User: Which surface of this repressor from Gammaproteobacteria does the minibinder cover?

Target sequence: MEATDCSFLAPYALQVLGNEMEPEFPDRCIIIIDPTAQYNDGAYVFIEVEGVRWFRQYRDVGGRKWLKATNSLYPDIELNGYEYRILGIIIQRNIRRQIKHYSIST

Starting binder: KKKYKKKYVKINVDELSEEEIIEKLNELLDELKEDEELVVELEGEDKDDIKSGLIEYFVEEGRGFAILLDRSEDGNPLMIFRKKQ

Predicted structure:
């Protein structure tokens, strides 16, 4: 996804590329990203860290913030000490018309 | 702030097959200009299922369009196509 000058104000669709978020987000699945949603521990995020864009699960454990890949072959990344900006949260996954919704509980 | 001139089409999914809808949208997207957006409203019984299939098709095809999602006042799905910048 490339949105160099845009501020999407509405949810938009992207295709996942790669295996970093398997098995939850398989390669080539479709995700819907809400750029205006609030996020909390456990949210799946599209995020920019030191200028590099990532798709990961956001974790906030006792004030320490981490990016976690659902594929265990990829390491966790601690966010503390880096400049980062959450670009949006994943609100939907579409795999061959099978839809899973992601929402913030309470 | 970018402003787009809106091109609008309403498609009844009870009247066209998914393949026919794709063909129609491809024709419209071929003619879409850089300062235009194509707003597609889907109506009919299977509108949400068809929307999901169209998203998969157009995102995977990678025609260089961003696809934004909304709903009309009637609750019908809207798909908004804009050329990527």

Expert: It covers the target strands bearing Ala13, Ile30, Ile32 and Asn94, plus loops around Phe8 and Arg97, mainly using its second helix and third strand. Nothing here is measured: structures and effects on binding are all predictions. Each round is compared with the reference, the best design so far.

User: Does I55L+E56D+I67F+L69V impair binding?

Expert: Yes, predicted binding is severely impaired, and no reliable pose emerges. In the reference, binder Glu56 hydrogen-bonds to target Asn94 and the backbone of Arg96 and Arg97, which a shorter aspartate may not reach. Binder Ile67 and Leu69 pair backbones with target Ala13 and Pro11, so that strand could also be disturbed.

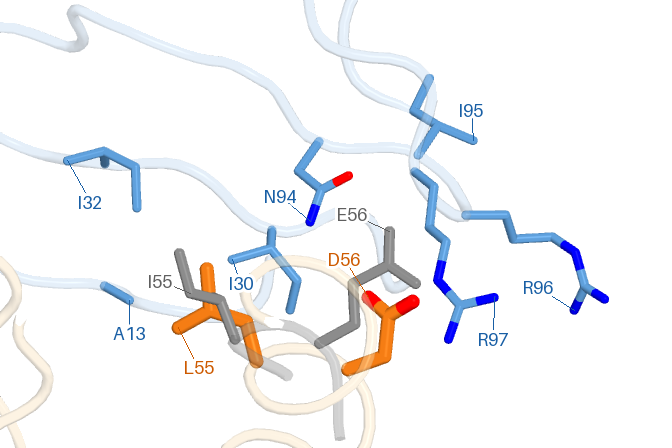
E56D and I55L near target Ile30, Asn94 and Arg97, with old side chains gray, new ones orange and target residues blue. In every panel, a dashed line is a polar contact in that particular model; the text follows the consensus of the predictions, so the two can differ.

User: Does E18P+E60H undermine what the reference does well?

Expert: Yes, it greatly undermines predicted binding, leaving the pose uncertain. Proline cannot keep binder Glu18's salt bridge to target Arg97 and may distort the first helix. Binder Glu60 only grazes target Gln15 and Arg28.

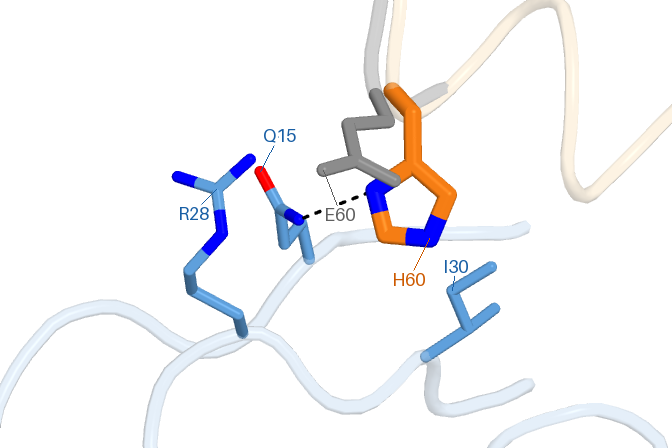
E60H beside target Gln15, Arg28 and Ile30.

User: Is E56L+E60D predicted to bind more strongly or more weakly?

Expert: More weakly, without a dependable pose. Leucine's side chain cannot make binder Glu56's hydrogen bonds, a likelier cause than shortening the peripheral Glu60.

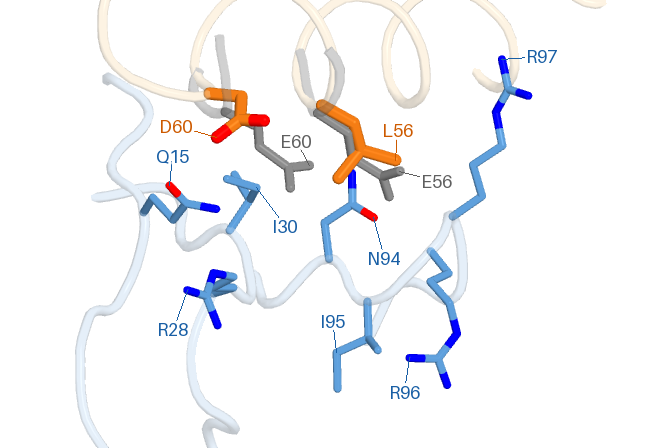
E56L and E60D near target Gln15, Arg28, Asn94 and Arg97.

User: How does binding shift, if at all, with K47D+E56I+L68R+R82Y?

Expert: It shifts far downward in the prediction, and the binder's placement is unclear. Binder position 56 again loses its polar group, while Leu68, which rests against target Phe8, becomes charged. Binder Lys47 and Arg82 have no lasting target contacts to lose.

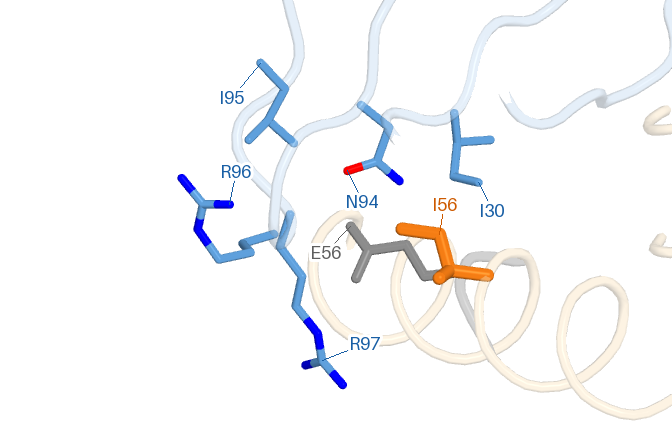
E56I laid onto the reference pose, near target Asn94, Arg96 and Arg97.

User: Does S52W+V59F impair binding?

Expert: No, it improves predicted binding and becomes the reference. Binder Ser52 makes a backbone hydrogen bond with target Asn94, whereas Trp52 spreads across target Ile32, Gln92, Asn94 and Ile99. Binder Phe59 keeps valine's contacts with target Leu14, Gln15 and Ile30 and adds Ala13. Together the rings probably bury more nonpolar surface, outweighing binder Glu56's lost bond to the target's Arg96 backbone.

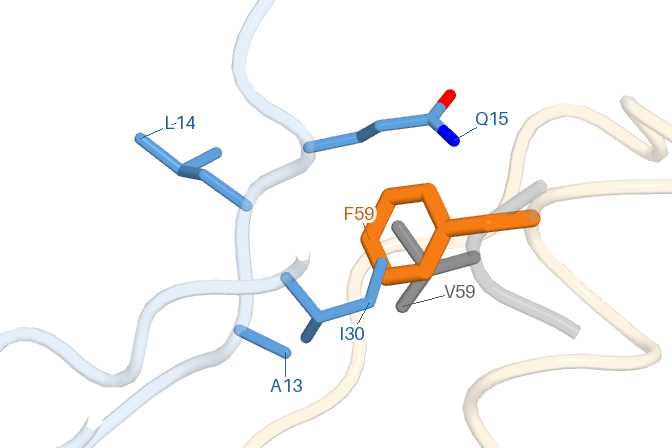
V59F against target Ala13, Leu14, Gln15 and Ile30.

User: Does I55V+L69P+K83R+K84Q undermine the new reference?

Expert: Yes, predicted binding falls sharply, with no convincing pose. Proline lacks an amide hydrogen and fits strands poorly, so it may break binder Leu69's pairing with target Pro11. Valine also shortens binder Ile55, which leans on target Ile30. Neither binder lysine holds a steady target contact.

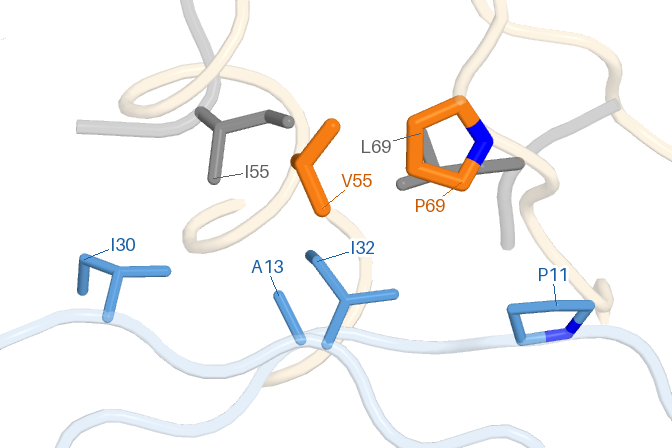
L69P and I55V near target Pro11, Ile30 and Ile32.

User: Stronger or weaker for W52T+E56Y+R82N+Q85K?

Expert: Much weaker, by prediction, and the pose is unresolved. The binder gives up Trp52's broad packing and Glu56's charge, now paired with target Arg97. Binder Arg82's hydrogen bond to target Ser7 is also at risk. Any of these could contribute.

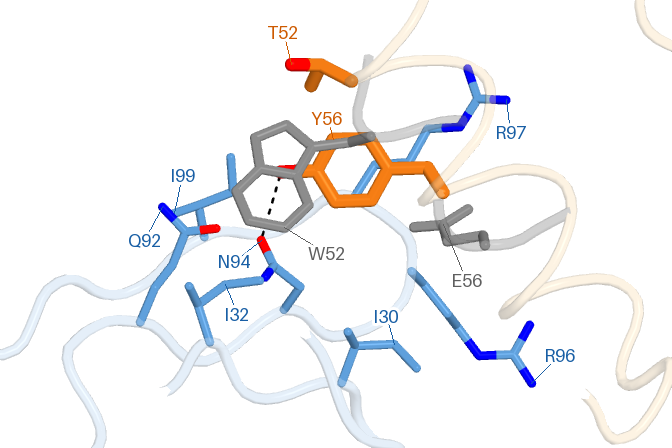
E56Y and W52T near target Ile32, Asn94, Arg97 and Ile99.

User: Which way does I55R+K83E move binding?

Expert: Steeply downward in the model, which finds no trustworthy pose. Binder Ile55 sits against target Ile30, where burying a long, charged arginine is probably costly. Binder Lys83 has no regular partner on the target.

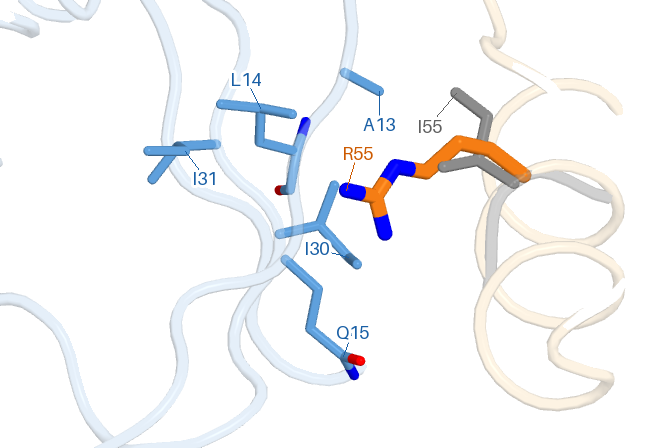
I55R laid onto the reference pose, near target Ala13 and Ile30.

User: Is binding impaired by E18T+F59W?

Expert: Yes, heavily, as predicted, and no pose is secure. Threonine forfeits binder Glu18's salt bridge with target Arg97. Tryptophan may also be too bulky for binder Phe59's place among target Ala13, Leu14, Gln15 and Ile30.

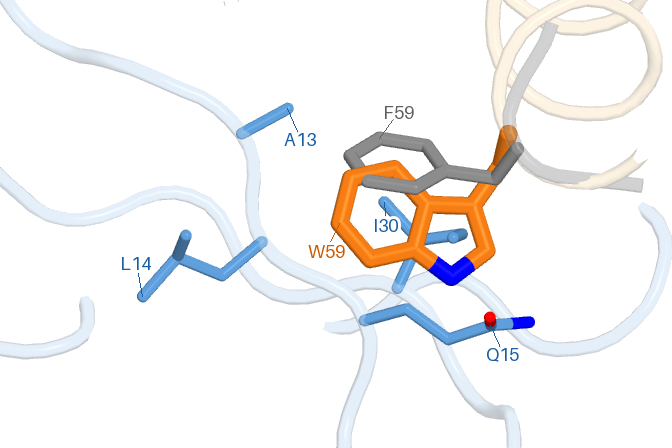
F59W laid onto the reference pose, against target Ala13, Leu14, Gln15 and Ile30.

User: Does W52Y+Q85R undercut the reference?

Expert: Yes, by a wide predicted margin, with the pose in doubt. Binder Gln85 makes no sustained target contact, so suspicion falls on position 52. Tyrosine's smaller ring and polar tip may cover target Ile32 and Ile99 less well than tryptophan.

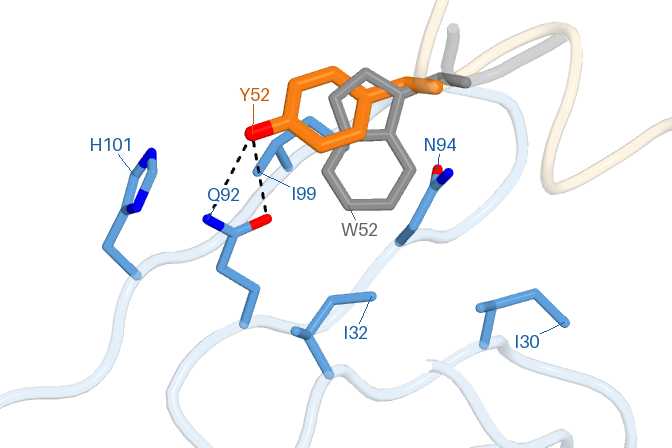
W52Y near target Ile32, Gln92, Asn94 and Ile99.

User: For E18I+W52S+G53I+D70I, is the word stronger or weaker?

Expert: Weaker, with a large predicted loss and no settled pose. The binder loses both Glu18's charge and Trp52's ring, and isoleucine may crowd target Arg97, which binder Gly53 just brushes. Serine supports a pose in the starting design, so its return alone may not explain this.

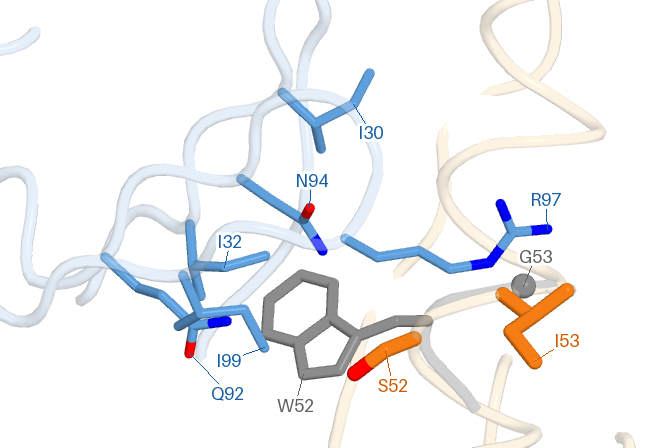
W52S and G53I near target Ile32, Asn94, Arg97 and Ile99.

User: Can you tell me how binding shifts with E56W+L68F?

Expert: Predicted binding shifts far downward. Binder Trp56 lies against target Arg28 and Ile30, abandoning glutamate's bonds to Asn94 and Arg97. Binder Phe68 meets target Ala10 and Tyr12 more fully than leucine, and binder Glu60 bonds to target Gln15, but these gains apparently cannot compensate.

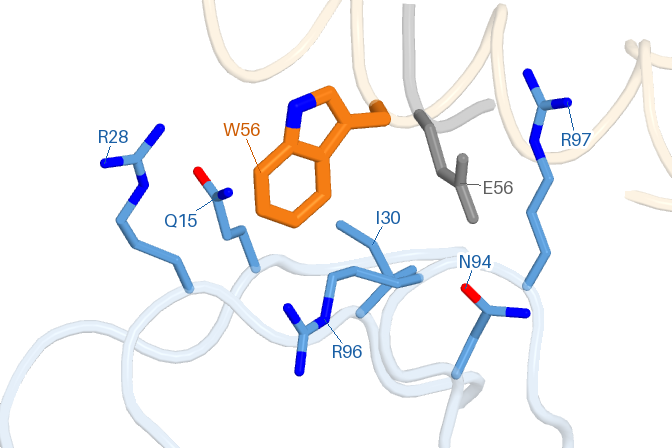
E56W among target Arg28, Ile30, Asn94 and Arg97.

User: Does L54I+R71D impair binding?

Expert: No, predicted binding improves, and this becomes the reference. Neither binder position steadily touches the target, before or after. Binder Asp49 trades packing against target Arg97 for a backbone hydrogen bond with it, but the contacts do not clearly explain the gain.

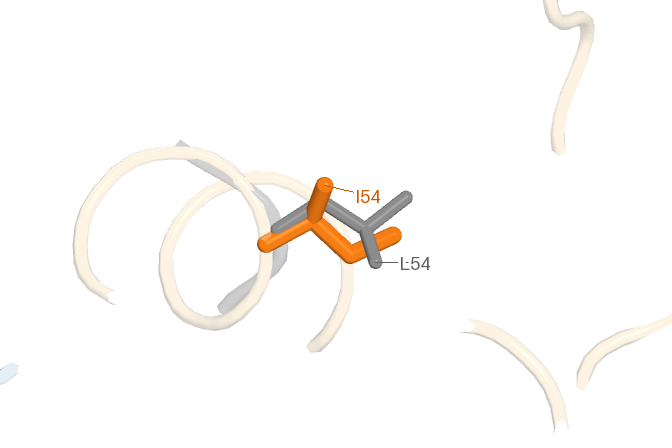
L54I, with no target residue close enough to draw.

User: Does L68K+L69K undermine that reference?

Expert: Yes, predicted binding suffers greatly. Binder Lys69 retains leucine's backbone bond to target Pro11 and contact with Ile32, while binder Lys68 settles against target Tyr12, which leucine only skims. Lost contacts therefore do not explain it; placing charges on a largely nonpolar surface might.

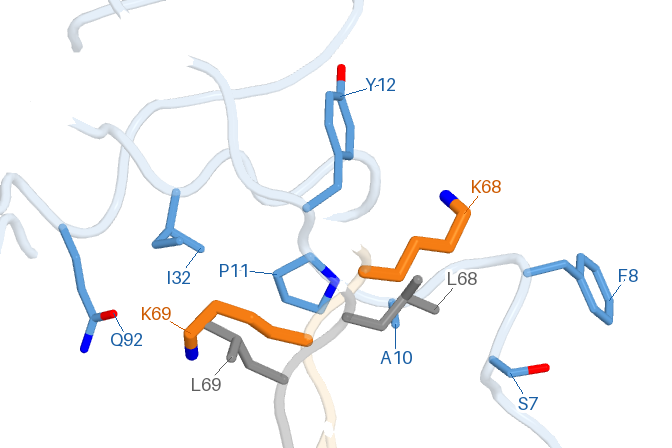
L69K and L68K near target Pro11, Tyr12 and Ile32.

User: Is I55L+F65Y stronger or weaker?

Expert: Weaker in the prediction. Binder Ile55 contacts target Ile30, whereas Leu55 contacts Ala13 instead, suggesting that branching matters even at equal size. Binder position 65 makes no steady target contact either way, though an indirect effect remains possible.

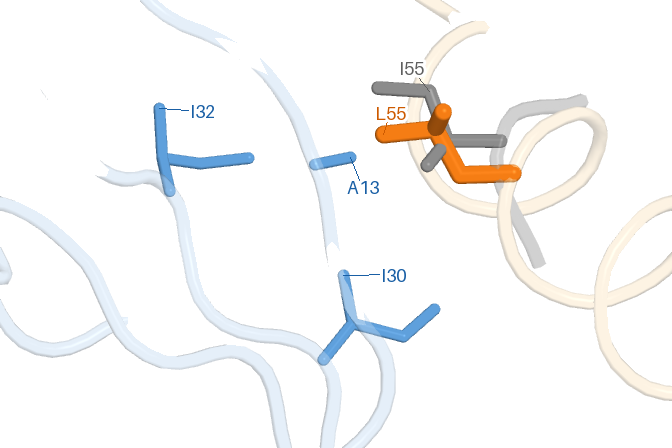
I55L near target Ala13, Ile30 and Ile32.

User: What shift, if any, comes with I11F+G64N+A66D+K83P?

Expert: Predicted binding shifts upward, and the variant becomes the reference. Binder Ala66 hardly reaches target Phe8, while Asp66 rests on it and hydrogen-bonds to target Thr4. That plausibly helps, although the other replacements, none in steady target contact, could act through the binder's fold.

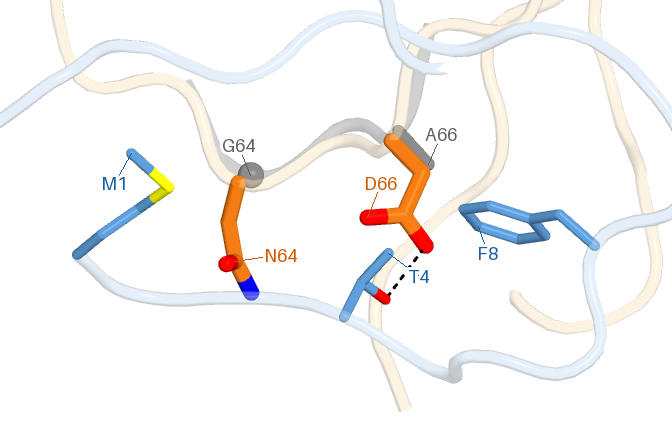
A66D and G64N near target Met1, Thr4 and Phe8.

User: Does F59I+I67L impair binding?

Expert: Yes, predicted binding is impaired. Binder Ile59 still touches target Ala13, Gln15 and Ile30 but loses phenylalanine's contact with Leu14. Binder Leu67 preserves the backbone bond to target Ala13, so poorer filling at position 59 seems the likelier cause.

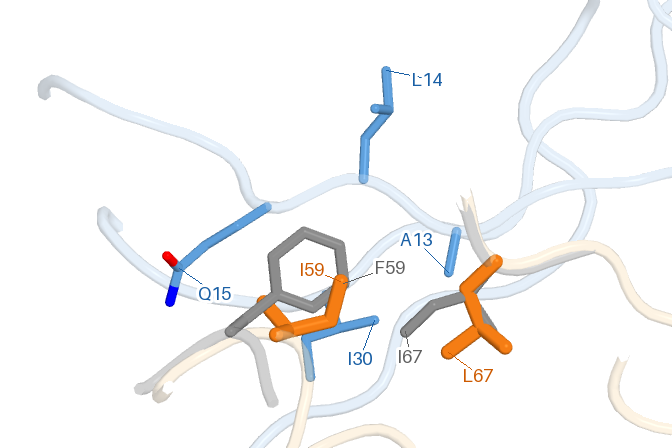
F59I and I67L beside target Ala13, Leu14, Gln15 and Ile30.

User: Does E18Q+W52F undermine the reference?

Expert: Yes, it badly undermines predicted binding. Neutral Gln18 on the binder loses the salt bridge to target Arg97. Binder Phe52 keeps target Ile32, Asn94 and Ile99 but exchanges Gln92 for Ile30. Binder Asp49 and Glu56 also lose hydrogen bonds around target Asn94 and Arg97, suggesting that this whole polar network loosens.

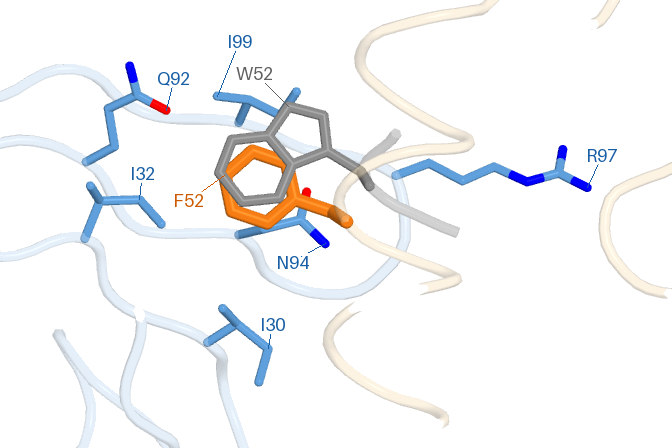
W52F among target Ile30, Ile32, Gln92, Asn94 and Ile99.

User: Which design comes out best overall?

Expert: The one carrying S52W+V59F, L54I+R71D and I11F+G64N+A66D+K83P. Its predicted binding is far better than the starting design's, and its interface is modelled with confidence.

Final binder: KKKYKKKYVKFNVDELSEEEIIEKLNELLDELKEDEELVVELEGEDKDDIKWGIIEYFFEEGRNFDILLDDSEDGNPLMIFRPKQ

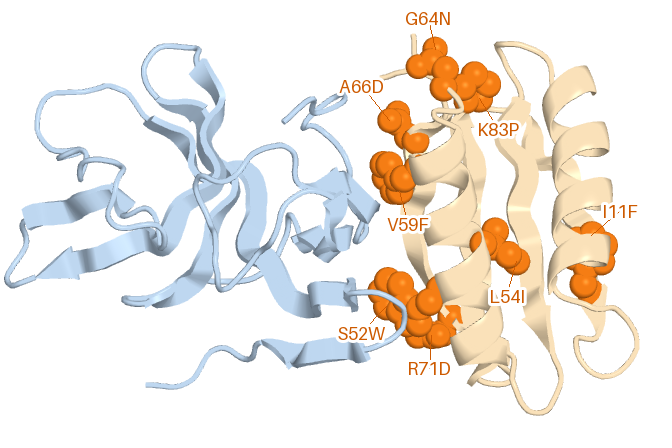
The final complex, with the target pale blue, the binder pale orange and side chains that differ from the start as orange spheres.

User: What does this target want from a binder?

Expert: The predictions favor a nonpolar center with polar anchors, though replacements always come in groups, so individual preferences are inferred. On the binder's second helix, Trp52 covers target Ile32 and Ile99, Ile55 meets Ile30, and Phe59 fills the space by Ala13 and Leu14.

Acidic binder residues Glu18, Asp49 and Glu56 surround target Arg97, with Glu56 also bonding to Asn94. On the binder's third strand, Ile67 and Leu69 pair backbones with target Ala13 and Pro11, Leu68 rests on target Phe8, and Asp66 reaches target Thr4.

The predictions argue against removing the binder's charge at 18 or 56, shortening Glu56, shrinking Trp52, reshaping Ile55 or Phe59, putting positive charge at 55, 68 or 69, and interrupting the pairing strand with proline.